The target was an HTH araC/xylS-type domain-containing protein.

Target sequence: MQAHLDTDLSLDDLAQQVGMSTYHFSRLFKQSTGESPNQYVVRLRIEAAKRLLRETDLGVLEVASSVGYNSPSHLATQFKPLTGVTPSAYRHTR

Starting nanobody, numbered sequentially rather than by an antibody scheme: QVQLQESGGGLVQAGGSLRLSCAASEHLLNLLLLGWFRQAPGKEREFVAAILWDGAATYYADSVKGRFTISRDNAKRTQYLQMSSLKPEDTAVYYCAARALAYTSSRRDGFNYWGQGTQVTVSS

Here is the predicted structure of the unmutated complex.
């Protein structure tokens, strides 16, 4: 299975980095984390975005790119279901 | 900028143990994967071990499985490679590395940040 983790990050690329077949990497990944690679990466990206929104004054565009999204709207689409609010609202309530 | 610094290398007898440490110069907010690579004289750099940023999974090269253990301490921003049952063929410069979640950045072997390396020499 080839998972699209946004632009330059793919399941094949991750597997190659650790010297494994895509099949073995994916199997161990799911067995170890309990999530699909996409779900796991989204969760990590959103946690990193929350920290950047709380701890820095980076604009939402820069936050998005820093955590691997190619636009603020893409970040917002993933952020709101997990946090309940938009990135801008999250920063405002800190 | 982010810098990774290895320590703990040195000379050890075959069958012995060493623990390598890798510390980051600043807090890294957007990482996915932490790893160790090694390069012996005249050989290409090879993967040794990796751990997901939150510790949920580890990966090892077949040549080190059962002998090496990767771990991390998020509070100290430090990762470790515990090496046991060392063999002369484990002699190499060991590099720590980190893969960022970042959209774009310069990478070597798929990792964005690299340490300067620490020598491990296993004598027979």
């Amino acid at each position: 299975m080839q998972a699209h983790l946004d632009t330059d990050l793919s399941l094949d690329d991750l597997a190659q980095q650790v010297g494994m077949s895509t099949y073995h990497f994916s199997r161990l990944f799911k067995q170890s984390t309990g999530e699909s690679p996409n779900q796991y990466v989204v969760r990590l990206r959103i946690e990193a975005a929350k920290r950047l929104l709380r701890e820095t004054d980076l604009g939402v565009l820069e936050v998005a790119s820093s955590v691997g999204y190619n636009s603020p709207s893409h970040l917002a689409t993933q952020f709101k279901p997990l946090t309940g609010v938009t990135p801008s609202a999250y920063r405002h309530t800190r | 900028q982010v810098q990774l610094q290895e320590s703990g290398g040195g000379l050890v007898q075959a069958g012995g143990s060493l623990r390598l440490s890798c510390a980051a110069s600043e807090h890294l907010l957007n990482l996915l994967l932490l790893g160790w690579f090694r390069q012996a004289p005249g050989k290409e750099r090879e993967f040794v071990a990796a751990i997901l940023w939150d510790g949920a999974a580890t990966y090892y090269a077949d040549s080190v499985k059962g002998r090496f253990t990767i771990s991390r301490d998020n509070a100290k921003r430090t990762q470790y490679l515990q090496m046991s049952s060392l063999k002369p063929e484990d002699t190499a410069v060991y590099y720590c590395a980190a893969r960022a979640l970042a959209y774009t950045s310069s990478r070597r072997d798929g990792f964005n940040y690299w340490g300067q390396g620490t020598q491990v020499t296993v004598s027979s």

All structures and changes in binding described here were computed, not measured.

In the first step, introducing L33->W and A56->S into the binder greatly increased its predicted affinity. In CDR1, L33 had only grazed target Q17 and V18, whereas W33 packed against target L14. In CDR2, S56 settled against target T33, which the alanine had scarcely reached. Binder L32 also gained a backbone hydrogen bond to target Y40, although binder D54 lost its bond to that residue. The large indole plausibly covered the hydrophobic helix face better, but neither swap was tested alone. This variant became the reference.

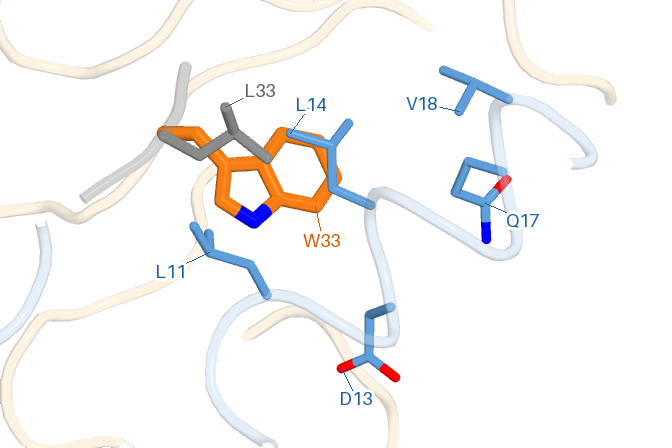
L33->W is shown near target L11, D13, L14, Q17 and V18, with the old side chain in gray, the new one in orange and target residues in blue. These views use one predicted model apiece and draw its polar contacts as dashes; the text counts only contacts that most of the models share.

The variant carrying W53->V and Y103->F was predicted to be roughly affinity-preserving. Binder W53 had made a backbone hydrogen bond to target Y40 and rested on L44, while valine only brushed both. Binder position 103 made little contact with either ring. A recovered hydrogen bond from binder D54 to target Y40 and new packing of binder A102 on target S66 may have offset the losses. The reference was kept.

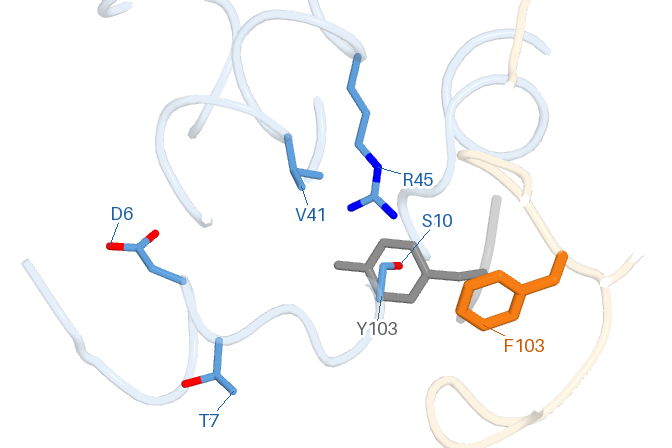
Y103->F is shown with target D6, T7, S10, V41 and R45.

It appeared that R99->Y left modelled affinity far lower. This CDR3 arginine had formed a salt bridge with target D13, and the variant could not be placed confidently on the target. A neutral, rigid ring probably suited this acidic spot less well than a flexible cation, although the effects of charge and shape could not be separated.

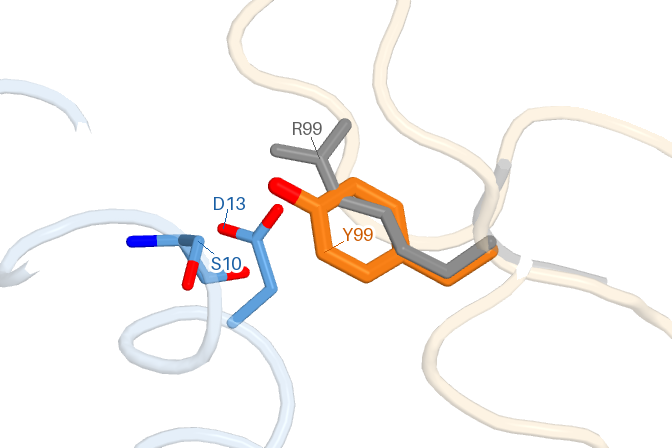
R99->Y is shown near target S10 and D13, with the variant laid onto the earlier design's pose.

Together, A102->W and F111->H amounted to a predicted loss for binding. In CDR3, A102 had lightly touched target S65 through G68, where a helix gives way to a loop. The tryptophan packed on target V67, but the pose shifted, and binder position 111 had no stable contact before or after. The local contacts did not explain the decline.

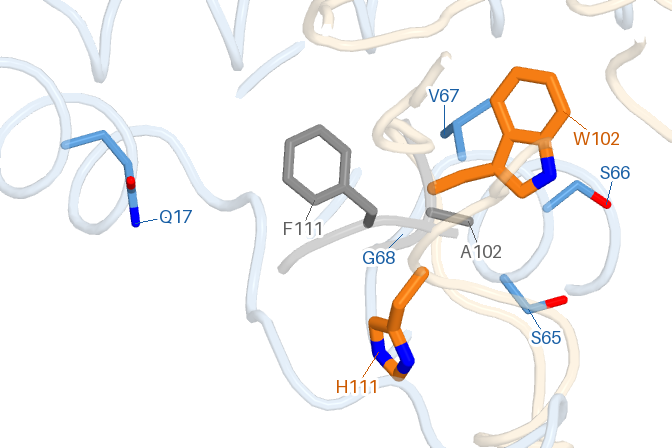
A102->W and F111->H are shown with target Q17 and S65 through G68.

Introducing S56->Y and Y103->A decreased the computed affinity. Binder Y56 did not keep the serine's contact with target T33, and A103 lost the tyrosine's faint touch on target S10. The binder moved, parting its Y59 from target V18 and its R99 from target D13. The cost may therefore have arisen partly away from the swapped residues.

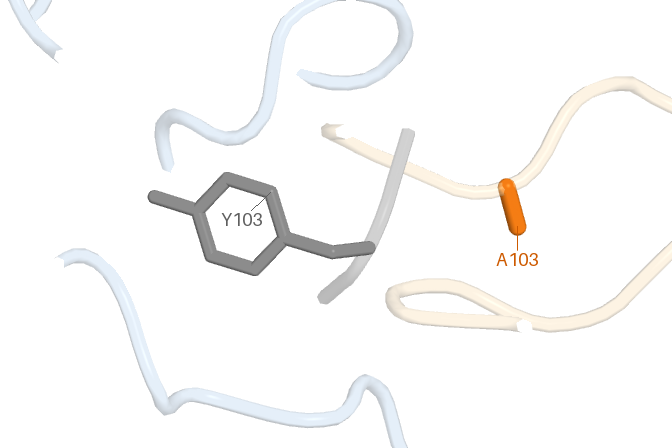
Y103->A is shown with the old binder laid onto the new pose and no target residue close enough to draw.

The pairing of W33->L with T104->R was predicted to be strongly affinity-lowering. Back at binder position 33, leucine only skimmed target L14, while R104 traded the threonine's marginal contacts for an equally marginal one with target D8. The pose changed, and binder L32 and W53 both lost their backbone hydrogen bonds to target Y40. This was consistent with W33 helping to seat the binder, though the arginine may have contributed to the loss.

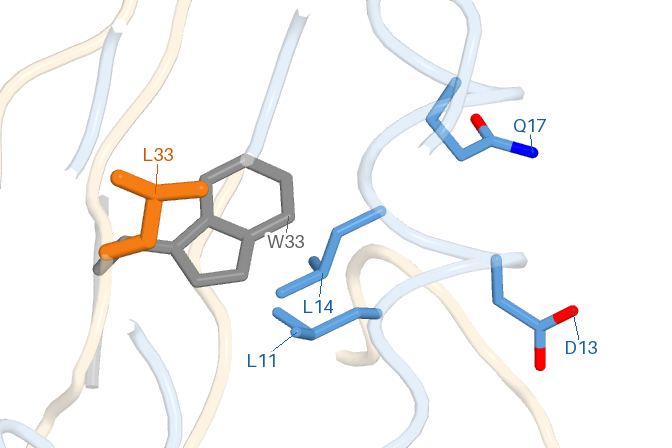
W33->L is shown beside target L11, D13, L14 and Q17.

With L52->H and A102->H, expected affinity appeared far lower. Binder L52, in CDR2, had lain against the aromatic rings of target F29 and Y40, whereas A102 had been peripheral. No reliable pose emerged for the variant. A polar imidazole would be a poor substitute for leucine on that nonpolar patch, but either histidine could have been responsible.

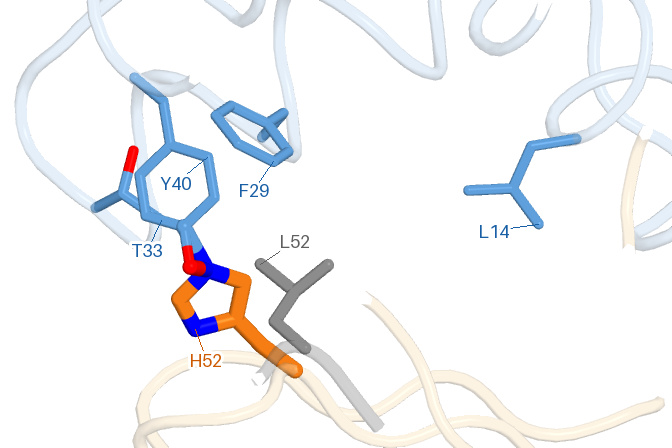
L52->H is shown among target L14, F29, T33 and Y40.

On its own, Y59->H was a large predicted loss for binding. The CDR2 tyrosine had covered target L14, V18 and F25, and with histidine the binder's placement became uncertain. An aromatic ring as such was apparently insufficient, and this hydrophobic cluster seemed to prefer the larger surface of tyrosine.

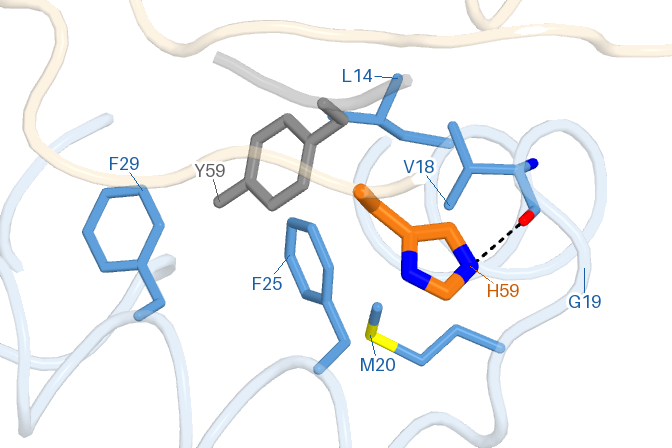
Y59->H is shown with target L14, V18, M20, F25 and F29.

Introducing L52->A alone sharply decreased the predicted affinity. The modelled complex was too uncertain for new contacts to be assigned. A methyl group cannot fill the space that leucine had occupied against target F29 and Y40, which suggested that this binder position needed bulk as well as nonpolar character.

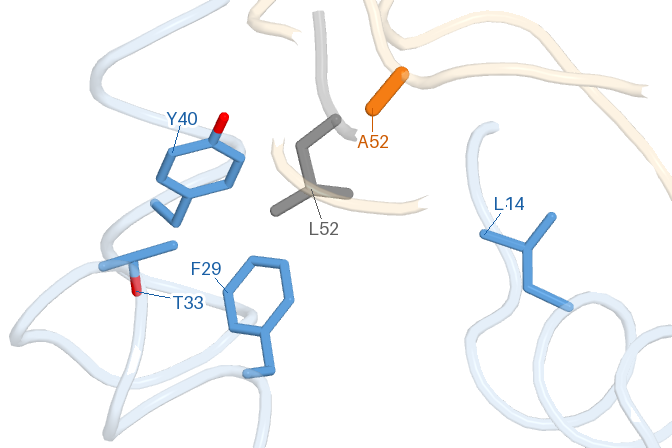
L52->A is shown among target L14, F29, T33 and Y40.

The G110->A variant was predicted to be affinity-enhancing. In CDR3, glycine had hardly touched target D13, but alanine made a backbone hydrogen bond to it and packed against both D13 and L14. As the pose adjusted, binder W33 reached target S10 and L11, and binder L32 reached target L44. The added methyl probably supplied packing surface while restricting the loop's flexibility. The gain came even though binder Y59 left target L14 and binder R99 lost its salt bridge to target D13, so that bridge was dispensable in this pose. The variant became the reference, carrying W33, S56 and A110.

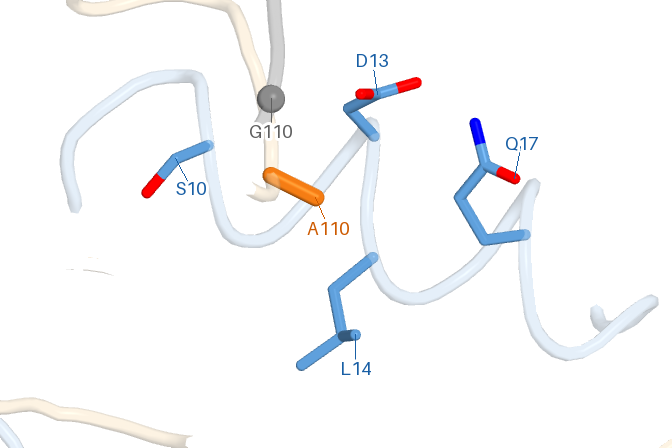
G110->A is shown beside target S10, D13, L14 and Q17.

In the next step, D109->L seemed to leave modelled affinity much lower. Binder D109 had sat close to target D13, a pairing of like charges whose removal might ordinarily help. Leucine, however, found no lasting contact, and the binder shifted, giving up the contacts that its L32 and W33 had just gained. The aspartate may have supported the shape of CDR3, or simply suited an exposed position better.

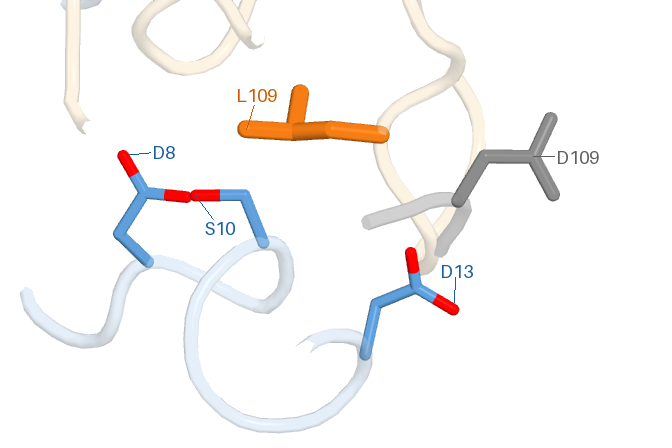
D109->L is shown near target D8, S10 and D13.

Combining S56->P with Y59->E was a heavy loss for computed binding. Binder S56 had rested on target T33, and Y59 on target V18 and F25, but the variant had no dependable pose. Placing a carboxylate on that hydrophobic patch would be costly, in keeping with the earlier histidine result at position 59. Proline may also have strained the CDR2 backbone.

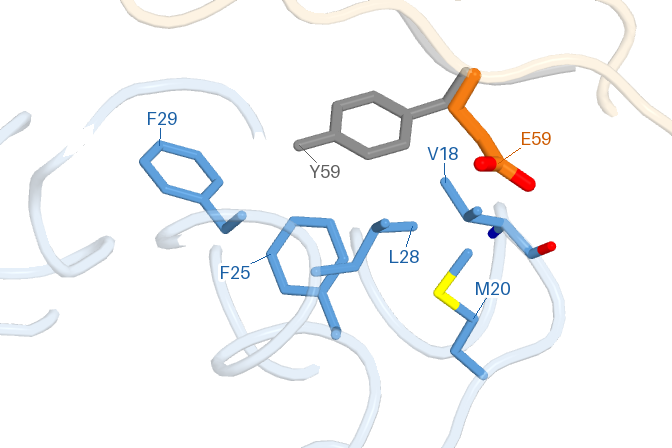
Y59->E is shown with target V18, M20, F25, L28 and F29, with the variant laid onto the earlier design's pose.

Introducing L29->F and L52->V into the binder greatly decreased its expected affinity. The phenylalanine lost the leucine's slight contact with target R51. The shorter V52 still met target Y40 but no longer reached target F29, and the backbone hydrogen bond between binder L101 and target G68 disappeared. As with alanine at position 52, insufficient reach was a plausible cause, although this step did not isolate it.

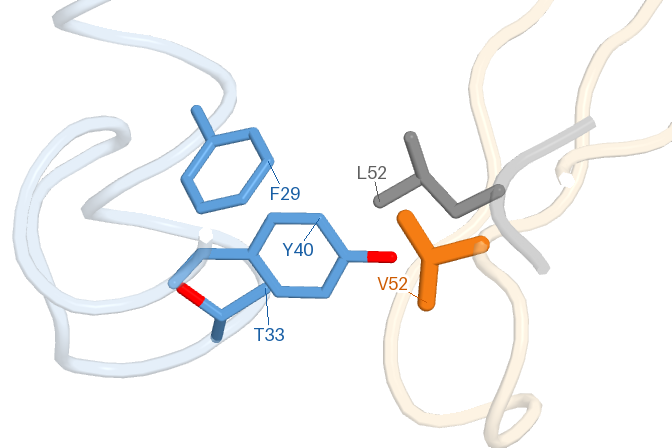
L52->V is shown with target F29, T33 and Y40.

The variant with S56->D and L101->M was computed to be affinity-enhancing. In CDR3, M101 kept the leucine's packing on target L44, R45 and V67 and its backbone hydrogen bond with G68, and additionally reached target A48. Binder D56 let go of target T33, while nearby D54 gained a backbone hydrogen bond to target Y40 and packing on L44. The longer, unbranched methionine may have fitted better between the target helices, but the credit could not be divided. Both swaps entered the reference.

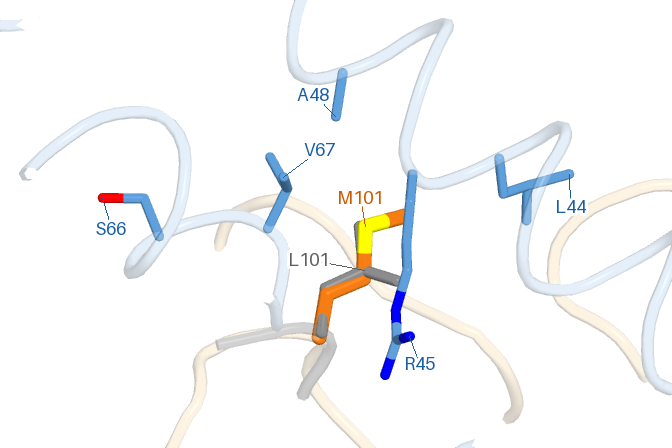
L101->M is shown among target L44, R45, A48, S66 and V67.

It appeared that W33->L with A102->S left predicted affinity far lower. Binder W33 had packed against target L11 and L14, and A102 against target S66, and without them no convincing arrangement was found. This second return to leucine again pointed to a need for a broad side chain at position 33, though a partner swap again clouded the inference.

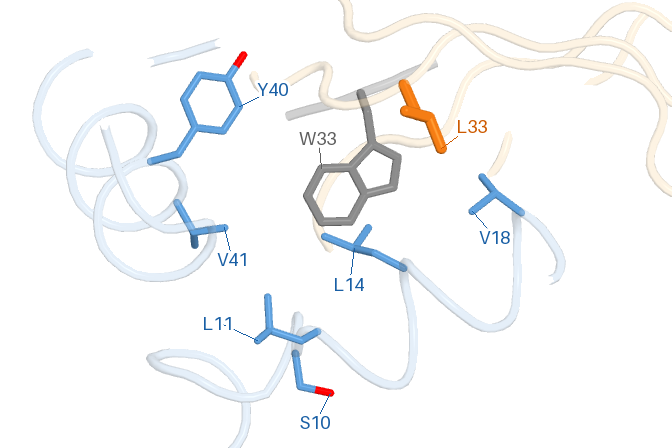
W33->L is shown with target S10, L11, L14, V18, Y40 and V41.

Taken together, L52->K and M101->Y were a severe predicted loss for binding. The variant's position on the target was left unresolved. Lysine would bring a charge to the patch formed by target F29 and Y40, and a rigid tyrosine might not fit where methionine had lain among target L44, R45, A48 and V67. Either mismatch could have sufficed.

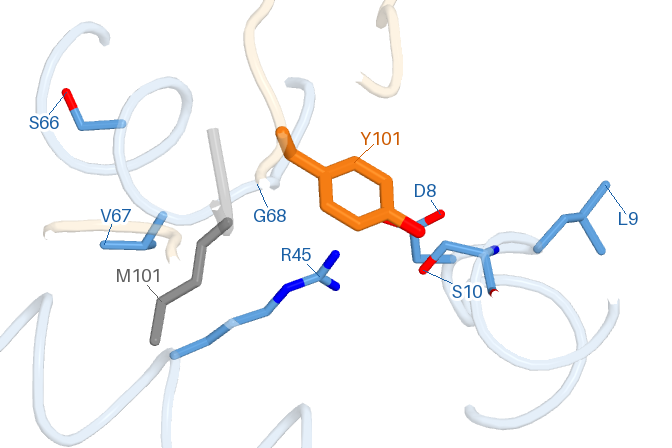
M101->Y is shown near target R45, S66, V67 and G68, with the variant laid onto the earlier design's pose.

Introducing L32->R and A102->I lowered the modelled affinity steeply. Binder L32 had combined a backbone hydrogen bond to target Y40 with packing on V41 and L44, and the variant gave no trustworthy pose. Arginine was probably ill suited to that nonpolar surface, while the branched isoleucine may have crowded target S66, which alanine already touched.

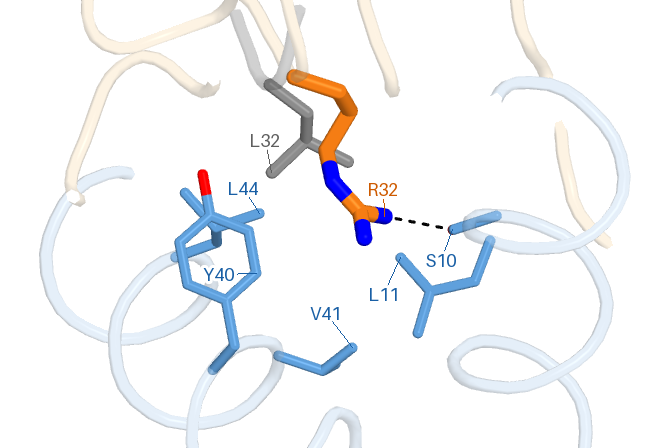
L32->R is shown with target S10, L11, Y40, V41 and L44.

The variant combining D109->N and F111->Y was predicted to be strongly affinity-lowering. Asparagine removed the like charge near target D13 but formed no steady contact, and tyrosine lost the phenylalanine's packing on target L14. In the altered pose, binder Y59 left target V18, M101 lost its bond to target G68, and A102 left target S66. The added hydroxyl may have been unwelcome beside a leucine, and once more, neutralizing position 109 brought no evident benefit.

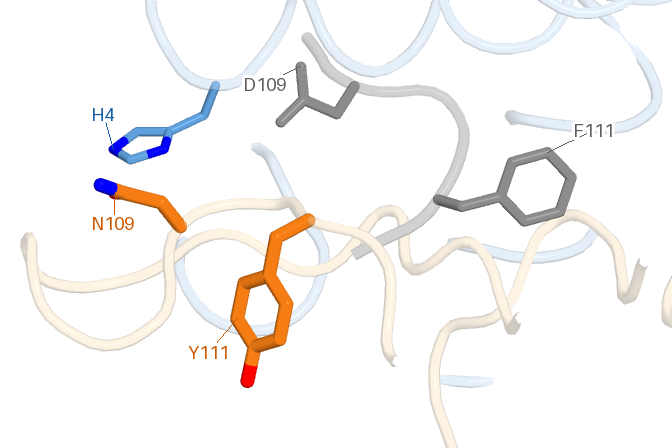
D109->N and F111->Y are shown with target H4, with the old binder laid onto the new pose.

With L32->M and A110->R, computed affinity appeared much lower. Binder L32 had lain on target V41 and L44, and A110 had fitted closely against target D13 and L14. The variant could not be positioned with confidence. Although arginine might in principle pair with D13, it was perhaps too large for this site, and the methionine's share remained unknown. The reference was retained.

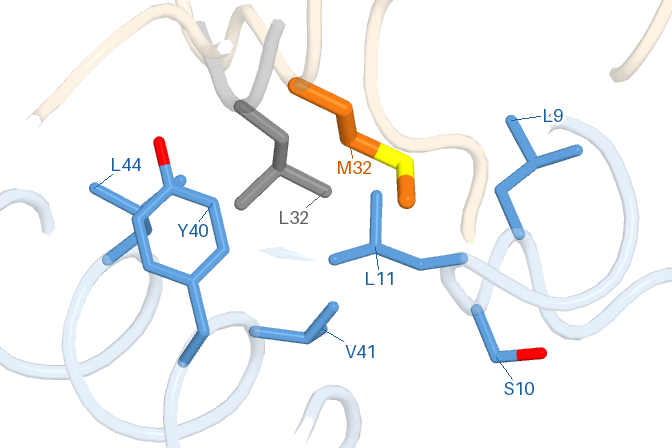
L32->M is shown with target L9, S10, L11, Y40, V41 and L44.

The best design overall carried L33->W, A56->D (by way of serine), L101->M and G110->A. It had a confidently modelled interface and was predicted to bind far better than the starting nanobody.

Its sequence was: QVQLQESGGGLVQAGGSLRLSCAASEHLLNLLWLGWFRQAPGKEREFVAAILWDGDATYYADSVKGRFTISRDNAKRTQYLQMSSLKPEDTAVYYCAARAMAYTSSRRDAFNYWGQGTQVTVSS

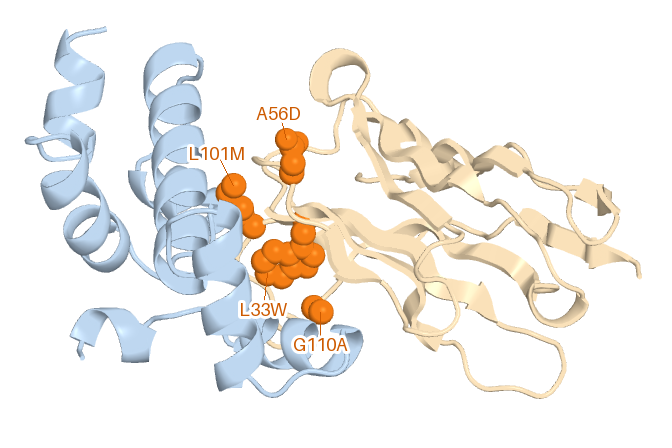
The whole final complex is shown with the target in pale blue, the binder in pale orange and the side chains that differ from the start as orange spheres.

Against this target, the predictions favored hydrophobic side chains sized to the helical surface. These were tryptophan at binder position 33 against target L11 and L14, leucine at 32 against target V41 and L44, leucine at 52 against target F29 and Y40, tyrosine at 59 against target V18 and F25, and methionine at 101 among target L44, R45, A48 and V67. Alanine suited position 110, close against target D13 and L14. The evidence was cleanest at positions 52, 59 and 110, which were changed singly. Around this core, binder framework residues F37 and F47 covered target Q17, binder D54 paired with target R43, and backbone hydrogen bonds tied the binder's loops to target D13, Y40, S65 and G68.

The predictions disfavored smaller or more polar residues at the hydrophobic positions and, in paired swaps, bulky residues at 102 or 110. They also favored keeping binder R99 and D109, although the first had lost its salt bridge and the second sat near a like charge, so a residue that looked idle or unfavorable was not necessarily safe to replace.